Q: An aspartate sits in a loop of the target, a lipocalin-like domain-containing protein, with several more acidic residues around it. How does an 89-residue minibinder meet that site?

Target: MKNLLKFSFLLILAATFAGCDDDKSYEDPGLEVSLYNISGTWKLESWNNGAALAEGSYVYIDLAYRNGKEFTIYQNLDSFGPRRITGSYNLYTDESLGSVIRGMYDYENGDWTHRYIIRNLFPDRMTWIATDNADNVSLYVRCDGIPQEILDQYKDQIDAEQDDEE

Starting binder: GRLFGYSKDSTPEERKEAEEELLELIKEIAEEWNKEKGTNISLEEAKRIMGAEEGDLEFLLDLAEDFEDEEEYKKWLRRKLRRLYRANQ

Modelled complex:
């Protein structure tokens, strides 16, 4: 009886050894790009293939998981000052490029200027590469949410959107 | 209706029917907005506010697959288009 358990344990251990042999040559492929896995709040960590953001600049993207795949971007990266921008996104698979995200802002001619290949998706980070410019590379890191001081700037917009939902 | 059943496998006729249904919803929502806000958005202006005609319609049609039922899609579409109209006032 007890000897049989020892043999069963050894078989389990041998299977785990096979997994361990791959660690040194193993590159983690990350997560499958899916609505669930990219959902939530992300902060831009670097852009243009590794450039840091200017001091005080930020970009946050919130990606909704269901019901229209809405996004909200909070940014002050450009010369127009801080802004909150909403829209909808879609994921699709390209035969050559793999997983691609496309978005449309909630304003006239709102197609994003670029579509982005999503690479290196992990629970805490992902990389976006413009389909039309391989040097346009952005690193996003997951965060707990939009800072309250940023949300406070847009209280009237957020309240108005909640009223539209009724 | 053809709108909710639209897919990439749809025939050209099915696509046209889905687009026509979507355009009727857009017109209805613009008319509701006009009555509520005292504006006069035409159907052509409402289509322009949506952005590129073919691109925007295809994008909106593709999103229908993400909804559990047609009424939730229509509710979302109304909210989305009202945001677009507000942003362009």
């Amino acid at each position: 009886m007890k000897n049989l358990l020892k043999f069963s344990f050894l078989l389990i251990l041998a299977a785990t050894f096979a997994g361990c042999d791959d660690d040194k040559s193993y590159e983690d492929p990350g997560l499958e790009v899916s609505l669930y896995n990219i959902s939530g709040t992300w902060k831009l960590e670097s852009w243009n293939n590794g450039a840091a953001l200017a001091e005080g600049s930020y970009v946050y993207i919130d990606l909704a998981y269901r019901n229209g795949k809405e996004f909200t971007i909070y940014q002050n990266l450009d010369s127009f000052g801080p802004r909150r921008i909403t829209g909808s996104y879609n994921l699709y698979t390209d035969e050559s490029l793999g997983s691609v995200i496309r978005g449309m802002y909630d304003y006239e001619n709102g197609d994003w200027t670029h579509r982005y290949i999503i690479r290196n998706l992990f629970p805490d980070r992902m990389t976006w590469i413009a389909t039309d410019n391989a040097d346009n590379v952005s690193l996003y890191v997951r965060c707990d949410g939009i800072p309250q001081e940023i949300l406070d700037q847009y209280k009237d917009q957020i309240d108005a959107e909640q009223d539209d939902e009724e | 209706g053809r709108l909710f059943g639209y897919s990439k496998d749809s025939t050209p006729e099915e696509r046209k029917e889905a687009e026509e249904e979507l355009l009727e919803l857009i017109k209805e929502i613009a008319e509701e907005w006009n009555k509520e806000k005292g504006t006069n958005i035409s159907l052509e202006e409402a289509k322009r506010i949506m952005g590129a005609e073919e691109g925007d319609l295809e994008f909106l049609l593709d999103l229908a697959e993400d909804f559990e039922d047609e009424e939730e899609y229509k509710k979302w579409l109304r909210r989305k288009l009202r945001r677009l109209y507000r942003a362009n006032q």

A: Every structure here, and every gain, loss or tie, is a computational estimate rather than a measurement. That aspartate is Asp106. Together with the target's Glu70, Glu161, Asp164 and Glu165, it faces Arg79, Lys80, Arg83 and Arg86 on binder helix 4. On helix 3, binder Phe59 rests against the target's Ser88, Tyr89, Asn90, Arg102 and Met104.

Q: What happens with p.Phe59Tyr/p.Lys80Gln/p.Arg86Phe?

A: The variant ranks lower, so the starting binder remains the working design. No reliable pose emerges. Binder Lys80 and Arg86 normally form salt bridges with the target's Asp106 and Asp164, and neutral replacements cannot. That is a plausible cause, though the hydroxyl added at 59 may also matter.

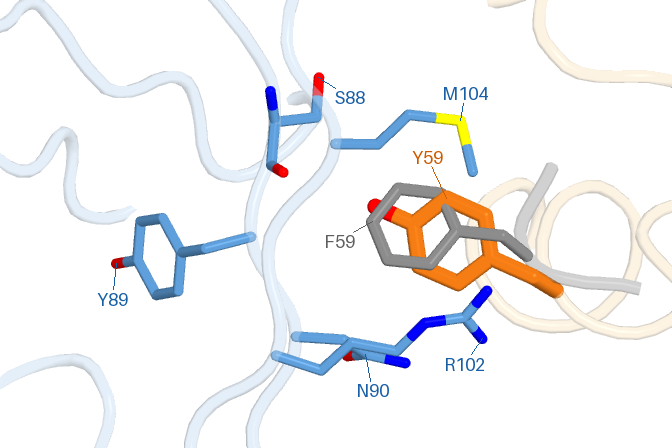
Binder p.Phe59Tyr is overlaid on the earlier pose near target Ser88, Tyr89, Asn90, Arg102 and Met104, with the old side chain gray, the new one orange and target residues blue. The close-ups each come from a single predicted structure, whose polar contacts are dashed; the discussion ignores those that don't recur across predictions.

Q: And p.Asp56Gln, on helix 3?

A: It ranks higher and becomes the working design. Both side chains lie against the target's Met104, but the aspartate also puts a negative charge near target Asp111. Neutral glutamine probably helps by relieving that repulsion. Binder Ile49 also gains a backbone hydrogen bond with target Tyr107.

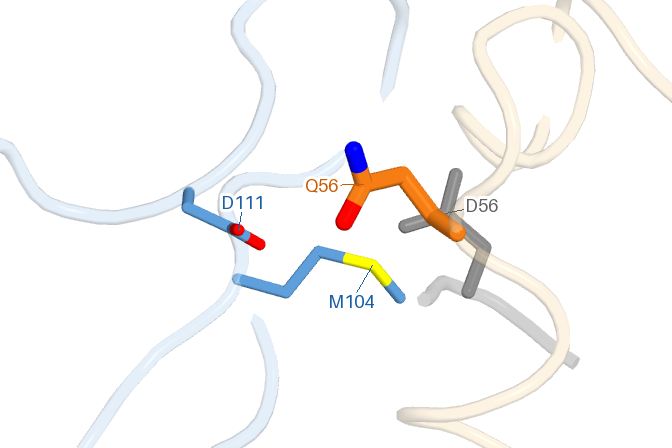
Binder p.Asp56Gln is shown with target Met104 and Asp111.

Q: How does p.Asp62Glu/p.Leu84Lys fare?

A: This pair ranks higher, and both edits carry forward. Binder Asp62 only grazes the target, whereas the longer glutamate hydrogen-bonds to its Asn90. On helix 4, lysine gives up leucine's contact with target Tyr107, stays against Asp106 and adds a hydrogen bond to Asn109. A positive charge should suit that acidic loop, but either edit could be responsible.

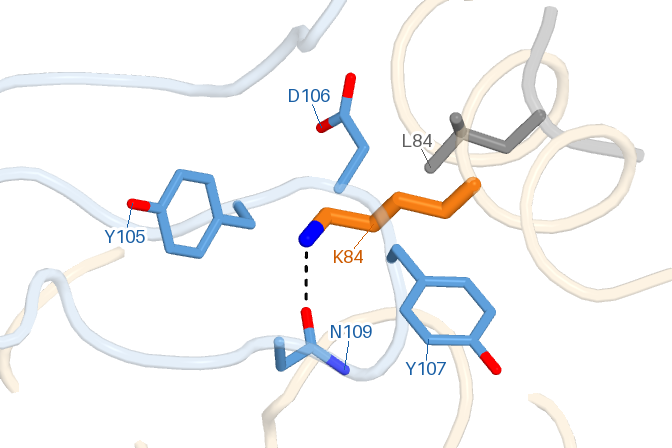
Binder p.Leu84Lys is shown with target Tyr105, Asp106, Tyr107 and Asn109.

Q: What about p.Ala87Leu, a turn further along helix 4?

A: The variant ranks higher and takes over as the working design. Alanine and leucine both touch the target's Asp106, but the larger side chain presumably covers it more fully. Binder Arg83 also forms a salt bridge with Asp106 while losing one with target Glu165.

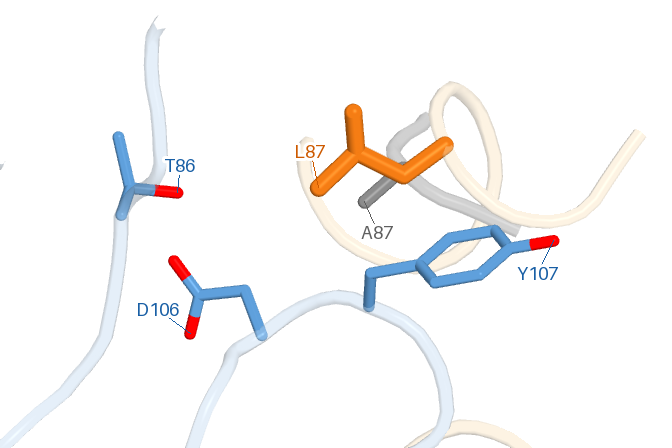
Binder p.Ala87Leu is shown with target Thr86, Asp106 and Tyr107.

Q: What does p.Met50Glu/p.Glu62Gln/p.Arg83Ile do?

A: It ranks far lower and is dropped. Binder Arg83 bridges to the target's Glu70, Asp106 and Glu161, while isoleucine merely touches Glu161. Leaving those carboxylates without their shared positive partner is the likeliest cost. However, binder Gln62 also loses the bond to target Asn90, and Glu50 adds negative charge while only brushing target Asn109.

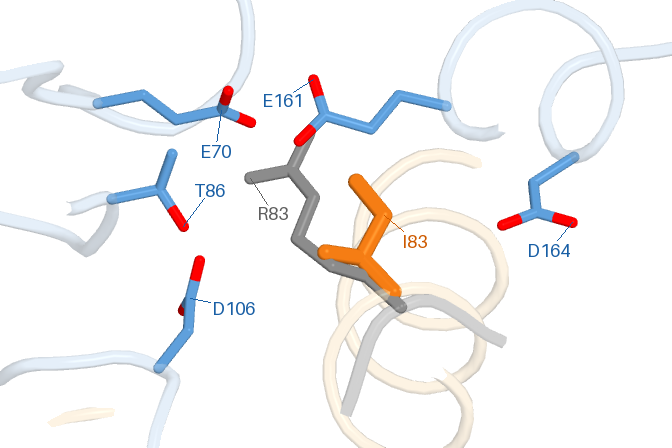
Binder p.Arg83Ile is shown with target Glu70, Thr86, Asp106, Glu161 and Asp164.

Q: And p.Glu62Asp/p.Arg82Leu?

A: That variant ranks lower, leaving the working design unchanged. The shorter aspartate no longer hydrogen-bonds to the target's Asn90. Leucine at binder position 82 still touches target Asp164, but lacks arginine's charge and its hydrogen bond to that residue's backbone. This comparison alone cannot separate the losses.

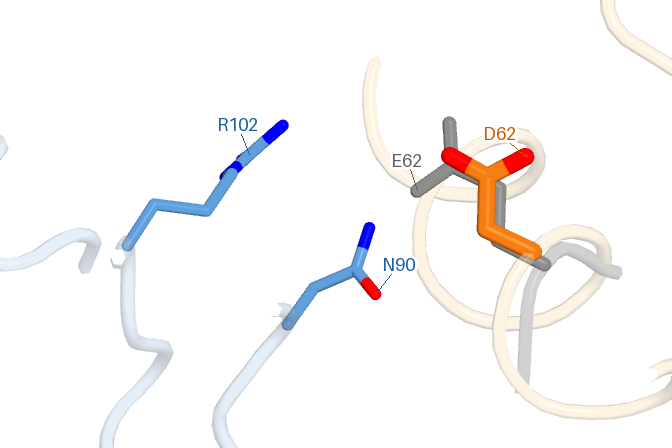
Binder p.Glu62Asp is shown with target Asn90 and Arg102.

Q: What comes of p.Glu71Lys?

A: It ranks about the same and is not adopted. Neither side chain at this helix 4 position makes a lasting contact with the target. Positive charge apparently does little where it has no partner within reach.

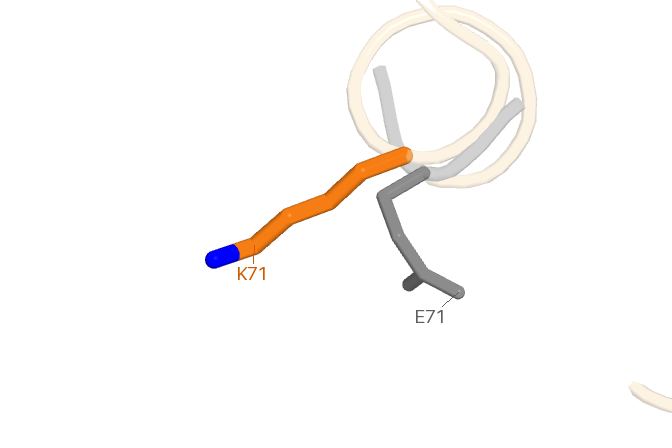
Binder p.Glu71Lys is shown with no target residue close enough to draw.

Q: How about p.Arg48Lys/p.Ile49Val, on helix 2?

A: The pair ranks far lower and is discarded. In the working design, both binder residues hydrogen-bond through their backbones to the target's Asn109. Those bonds disappear: Lys48 lies against target Glu108, and Val49 hardly reaches Tyr107 and Glu108. Binder Lys80 also loses its salt bridge with target Glu70. Even conservative swaps may shift how a backbone sits.

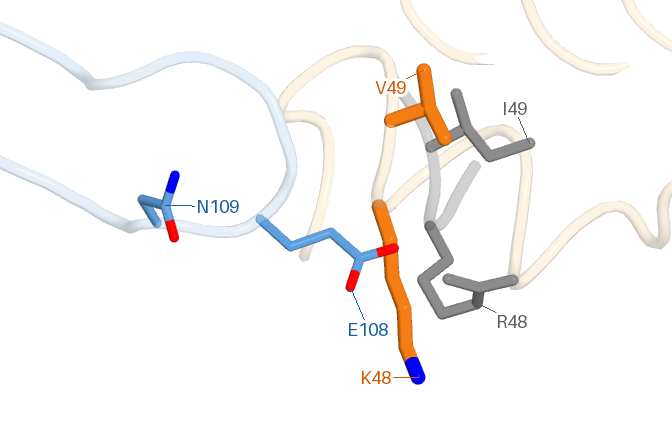
Binder p.Arg48Lys/p.Ile49Val is shown with target Glu108 and Asn109.

Q: What is the result of p.Glu62Asp/p.Asp69Asn/p.Arg82Lys?

A: The ranking is essentially unchanged, so the working design stays. Binder Asp62 again loses the bond to target Asn90, and binder loop position 69 has no stable contact either way. Lys82, however, preserves arginine's packing and hydrogen bond with the backbone of target Asp164. This suggests that the earlier drop with Asp62 owed more to the accompanying Leu82.

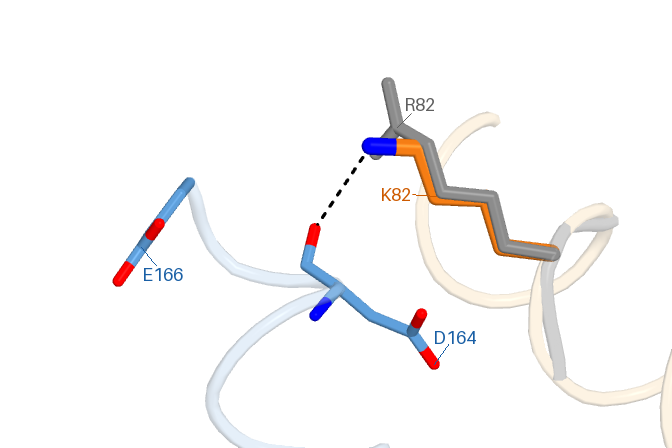
Binder p.Arg82Lys is shown with target Asp164 and Glu166.

Q: And p.Glu62Thr/p.Phe67Glu/p.Arg78Pro?

A: This variant ranks far lower and is set aside. Its pose is too uncertain to read contacts from. Binder Phe67 normally covers the target's Asn67 and Gly68, and glutamate would replace that ring with a charge near an acidic site. Binder Arg78 has no regular partner, but proline could disrupt helix 4. Threonine at 62 is probably too short to reach target Asn90.

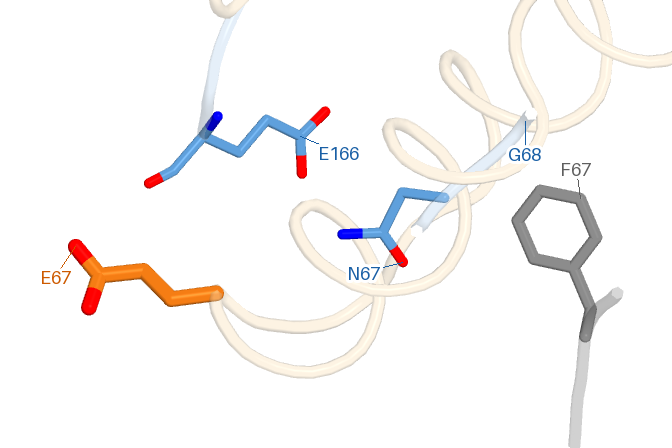
Binder p.Phe67Glu is overlaid on the earlier pose near target Asn67, Gly68 and Glu166.

Q: Where does p.Phe59Leu/p.Leu87Ile land?

A: It ranks about level and is not kept. Binder Leu59 retains only the target's Met104 from the ring's broad footprint, and binder Ile87 touches target Tyr107 instead of Asp106. New contacts, including binder Glu54 against target Asn109, may compensate. Both positions seem to tolerate another hydrophobic side chain, at least in this combination.

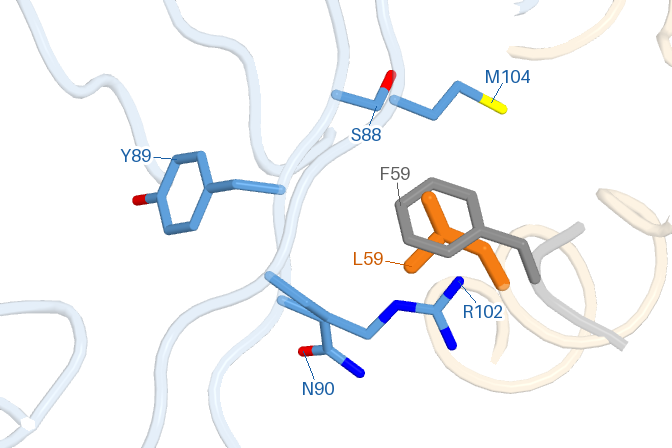
Binder p.Phe59Leu is shown with target Ser88, Tyr89, Asn90, Arg102 and Met104.

Q: What does p.Lys84His do?

A: It ranks far lower, so lysine stays. Histidine rests on the target's Tyr107, abandoning lysine's contact with Asp106 and hydrogen bond to Asn109. Binder Arg48 and Ile49 lose their backbone bonds to Asn109 too. The shorter, mostly neutral ring seems unable to hold this loop as a flexible, charged lysine does.

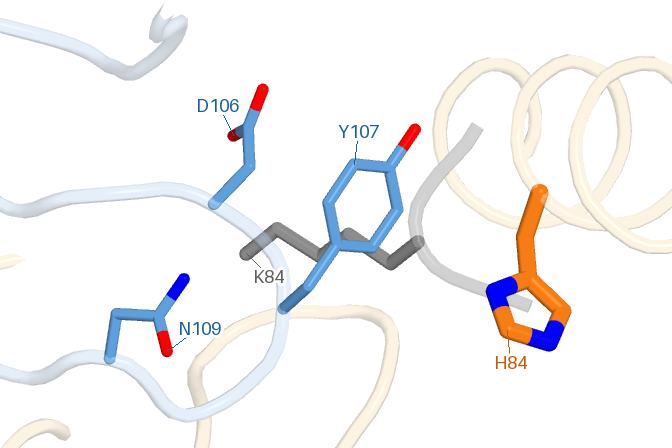
Binder p.Lys84His is shown with target Asp106, Tyr107 and Asn109.

Q: How does p.Arg48Phe/p.Arg86Met/p.Leu87Ala compare?

A: It ranks far lower and does not carry forward. No dependable pose is predicted. The edits remove binder Arg86's charge opposite target Asp164, undo the favorable leucine beside target Asp106, and alter a residue whose backbone bonds to target Asn109. Any of these could contribute.

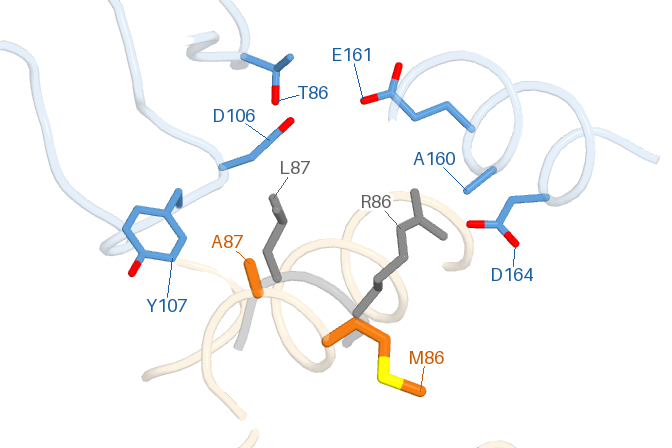
Binder p.Arg86Met/p.Leu87Ala is shown with target Thr86, Asp106, Tyr107, Ala160, Glu161 and Asp164.

Q: And p.Arg79His/p.Lys80Tyr/p.Arg86Leu?

A: These edits rank far lower and are not retained. The original side chains form salt bridges with the target's Glu70, Asp106 and Asp164. Now binder His79 offers just a hydrogen bond to Glu70, Tyr80 skims target Ser88 and Met104, and Leu86 simply leans on Asp164. The combined loss of charge pairing probably explains the fall.

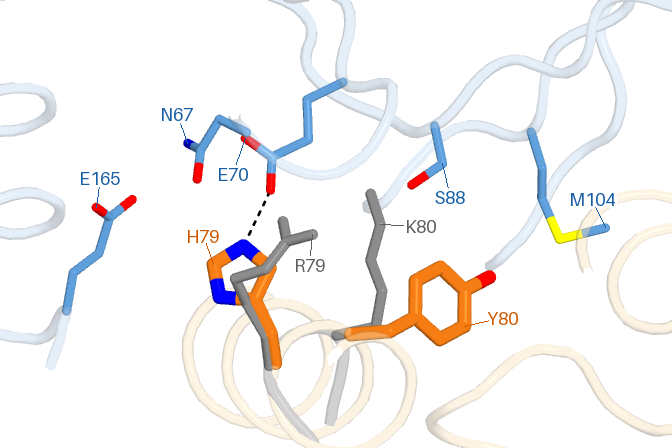
Binder p.Arg79His/p.Lys80Tyr is shown near target Asn67, Glu70, Ser88, Met104 and Glu165, with the old binder overlaid on the new pose.

Q: What happens with p.Phe4Met/p.Leu60Tyr/p.Glu65Lys?

A: The variant ranks higher and becomes the working design. None of these positions, one in a loop and two on helix 3, consistently touches the target before or after, so their contacts do not explain the gain. Elsewhere, binder Glu54 and Gln56 engage target Asn109, while binder Glu62 loses its bond to target Asn90. An indirect effect through fold or overall charge is possible.

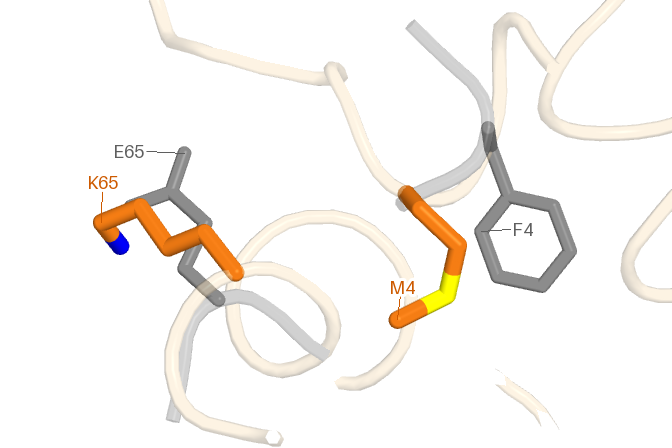
Binder p.Phe4Met/p.Glu65Lys is shown with the old binder overlaid on the new pose and no target residue near enough to draw.

Q: Which design comes out best overall?

A: That one, carrying p.Phe4Met/p.Asp56Gln/p.Leu60Tyr/p.Asp62Glu/p.Glu65Lys/p.Leu84Lys/p.Ala87Leu. It ranks far higher than the start, and its interface is predicted with confidence.

Final binder: GRLMGYSKDSTPEERKEAEEELLELIKEIAEEWNKEKGTNISLEEAKRIMGAEEGQLEFYLELAKDFEDEEEYKKWLRRKLRRKYRLNQ

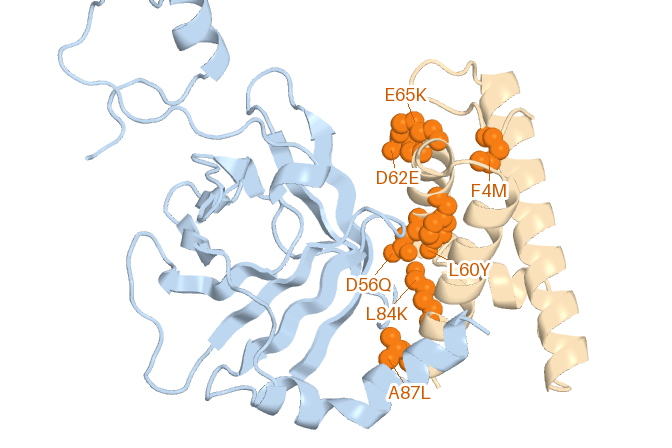
The final complex shows the target in pale blue, the binder in pale orange and side chains that differ from the start as orange spheres.

Q: What does this target want from a binder?

A: The predictions favor long, positive side chains at binder positions 79, 80, 83 and 86, facing the target's Glu70, Asp106, Glu161, Asp164 and Glu165, although that evidence comes from combined edits. Arginine or lysine suits binder position 82. Against the target loop from Asp106 to Asn109, they favor lysine at 84, leucine over alanine at 87, and Arg48 and Ile49 preserved with their backbone bonds. Binder position 56 does better with neutral glutamine, and 59 appears to suit a hydrophobic residue on target Met104. The bond from binder Glu62 seems dispensable.

The predictions argue against acid near target Asp111, histidine at binder position 84 and stripping positive charge from the contact face of helix 4. Less certainly, they also disfavor proline in that helix and glutamate in place of binder Phe67.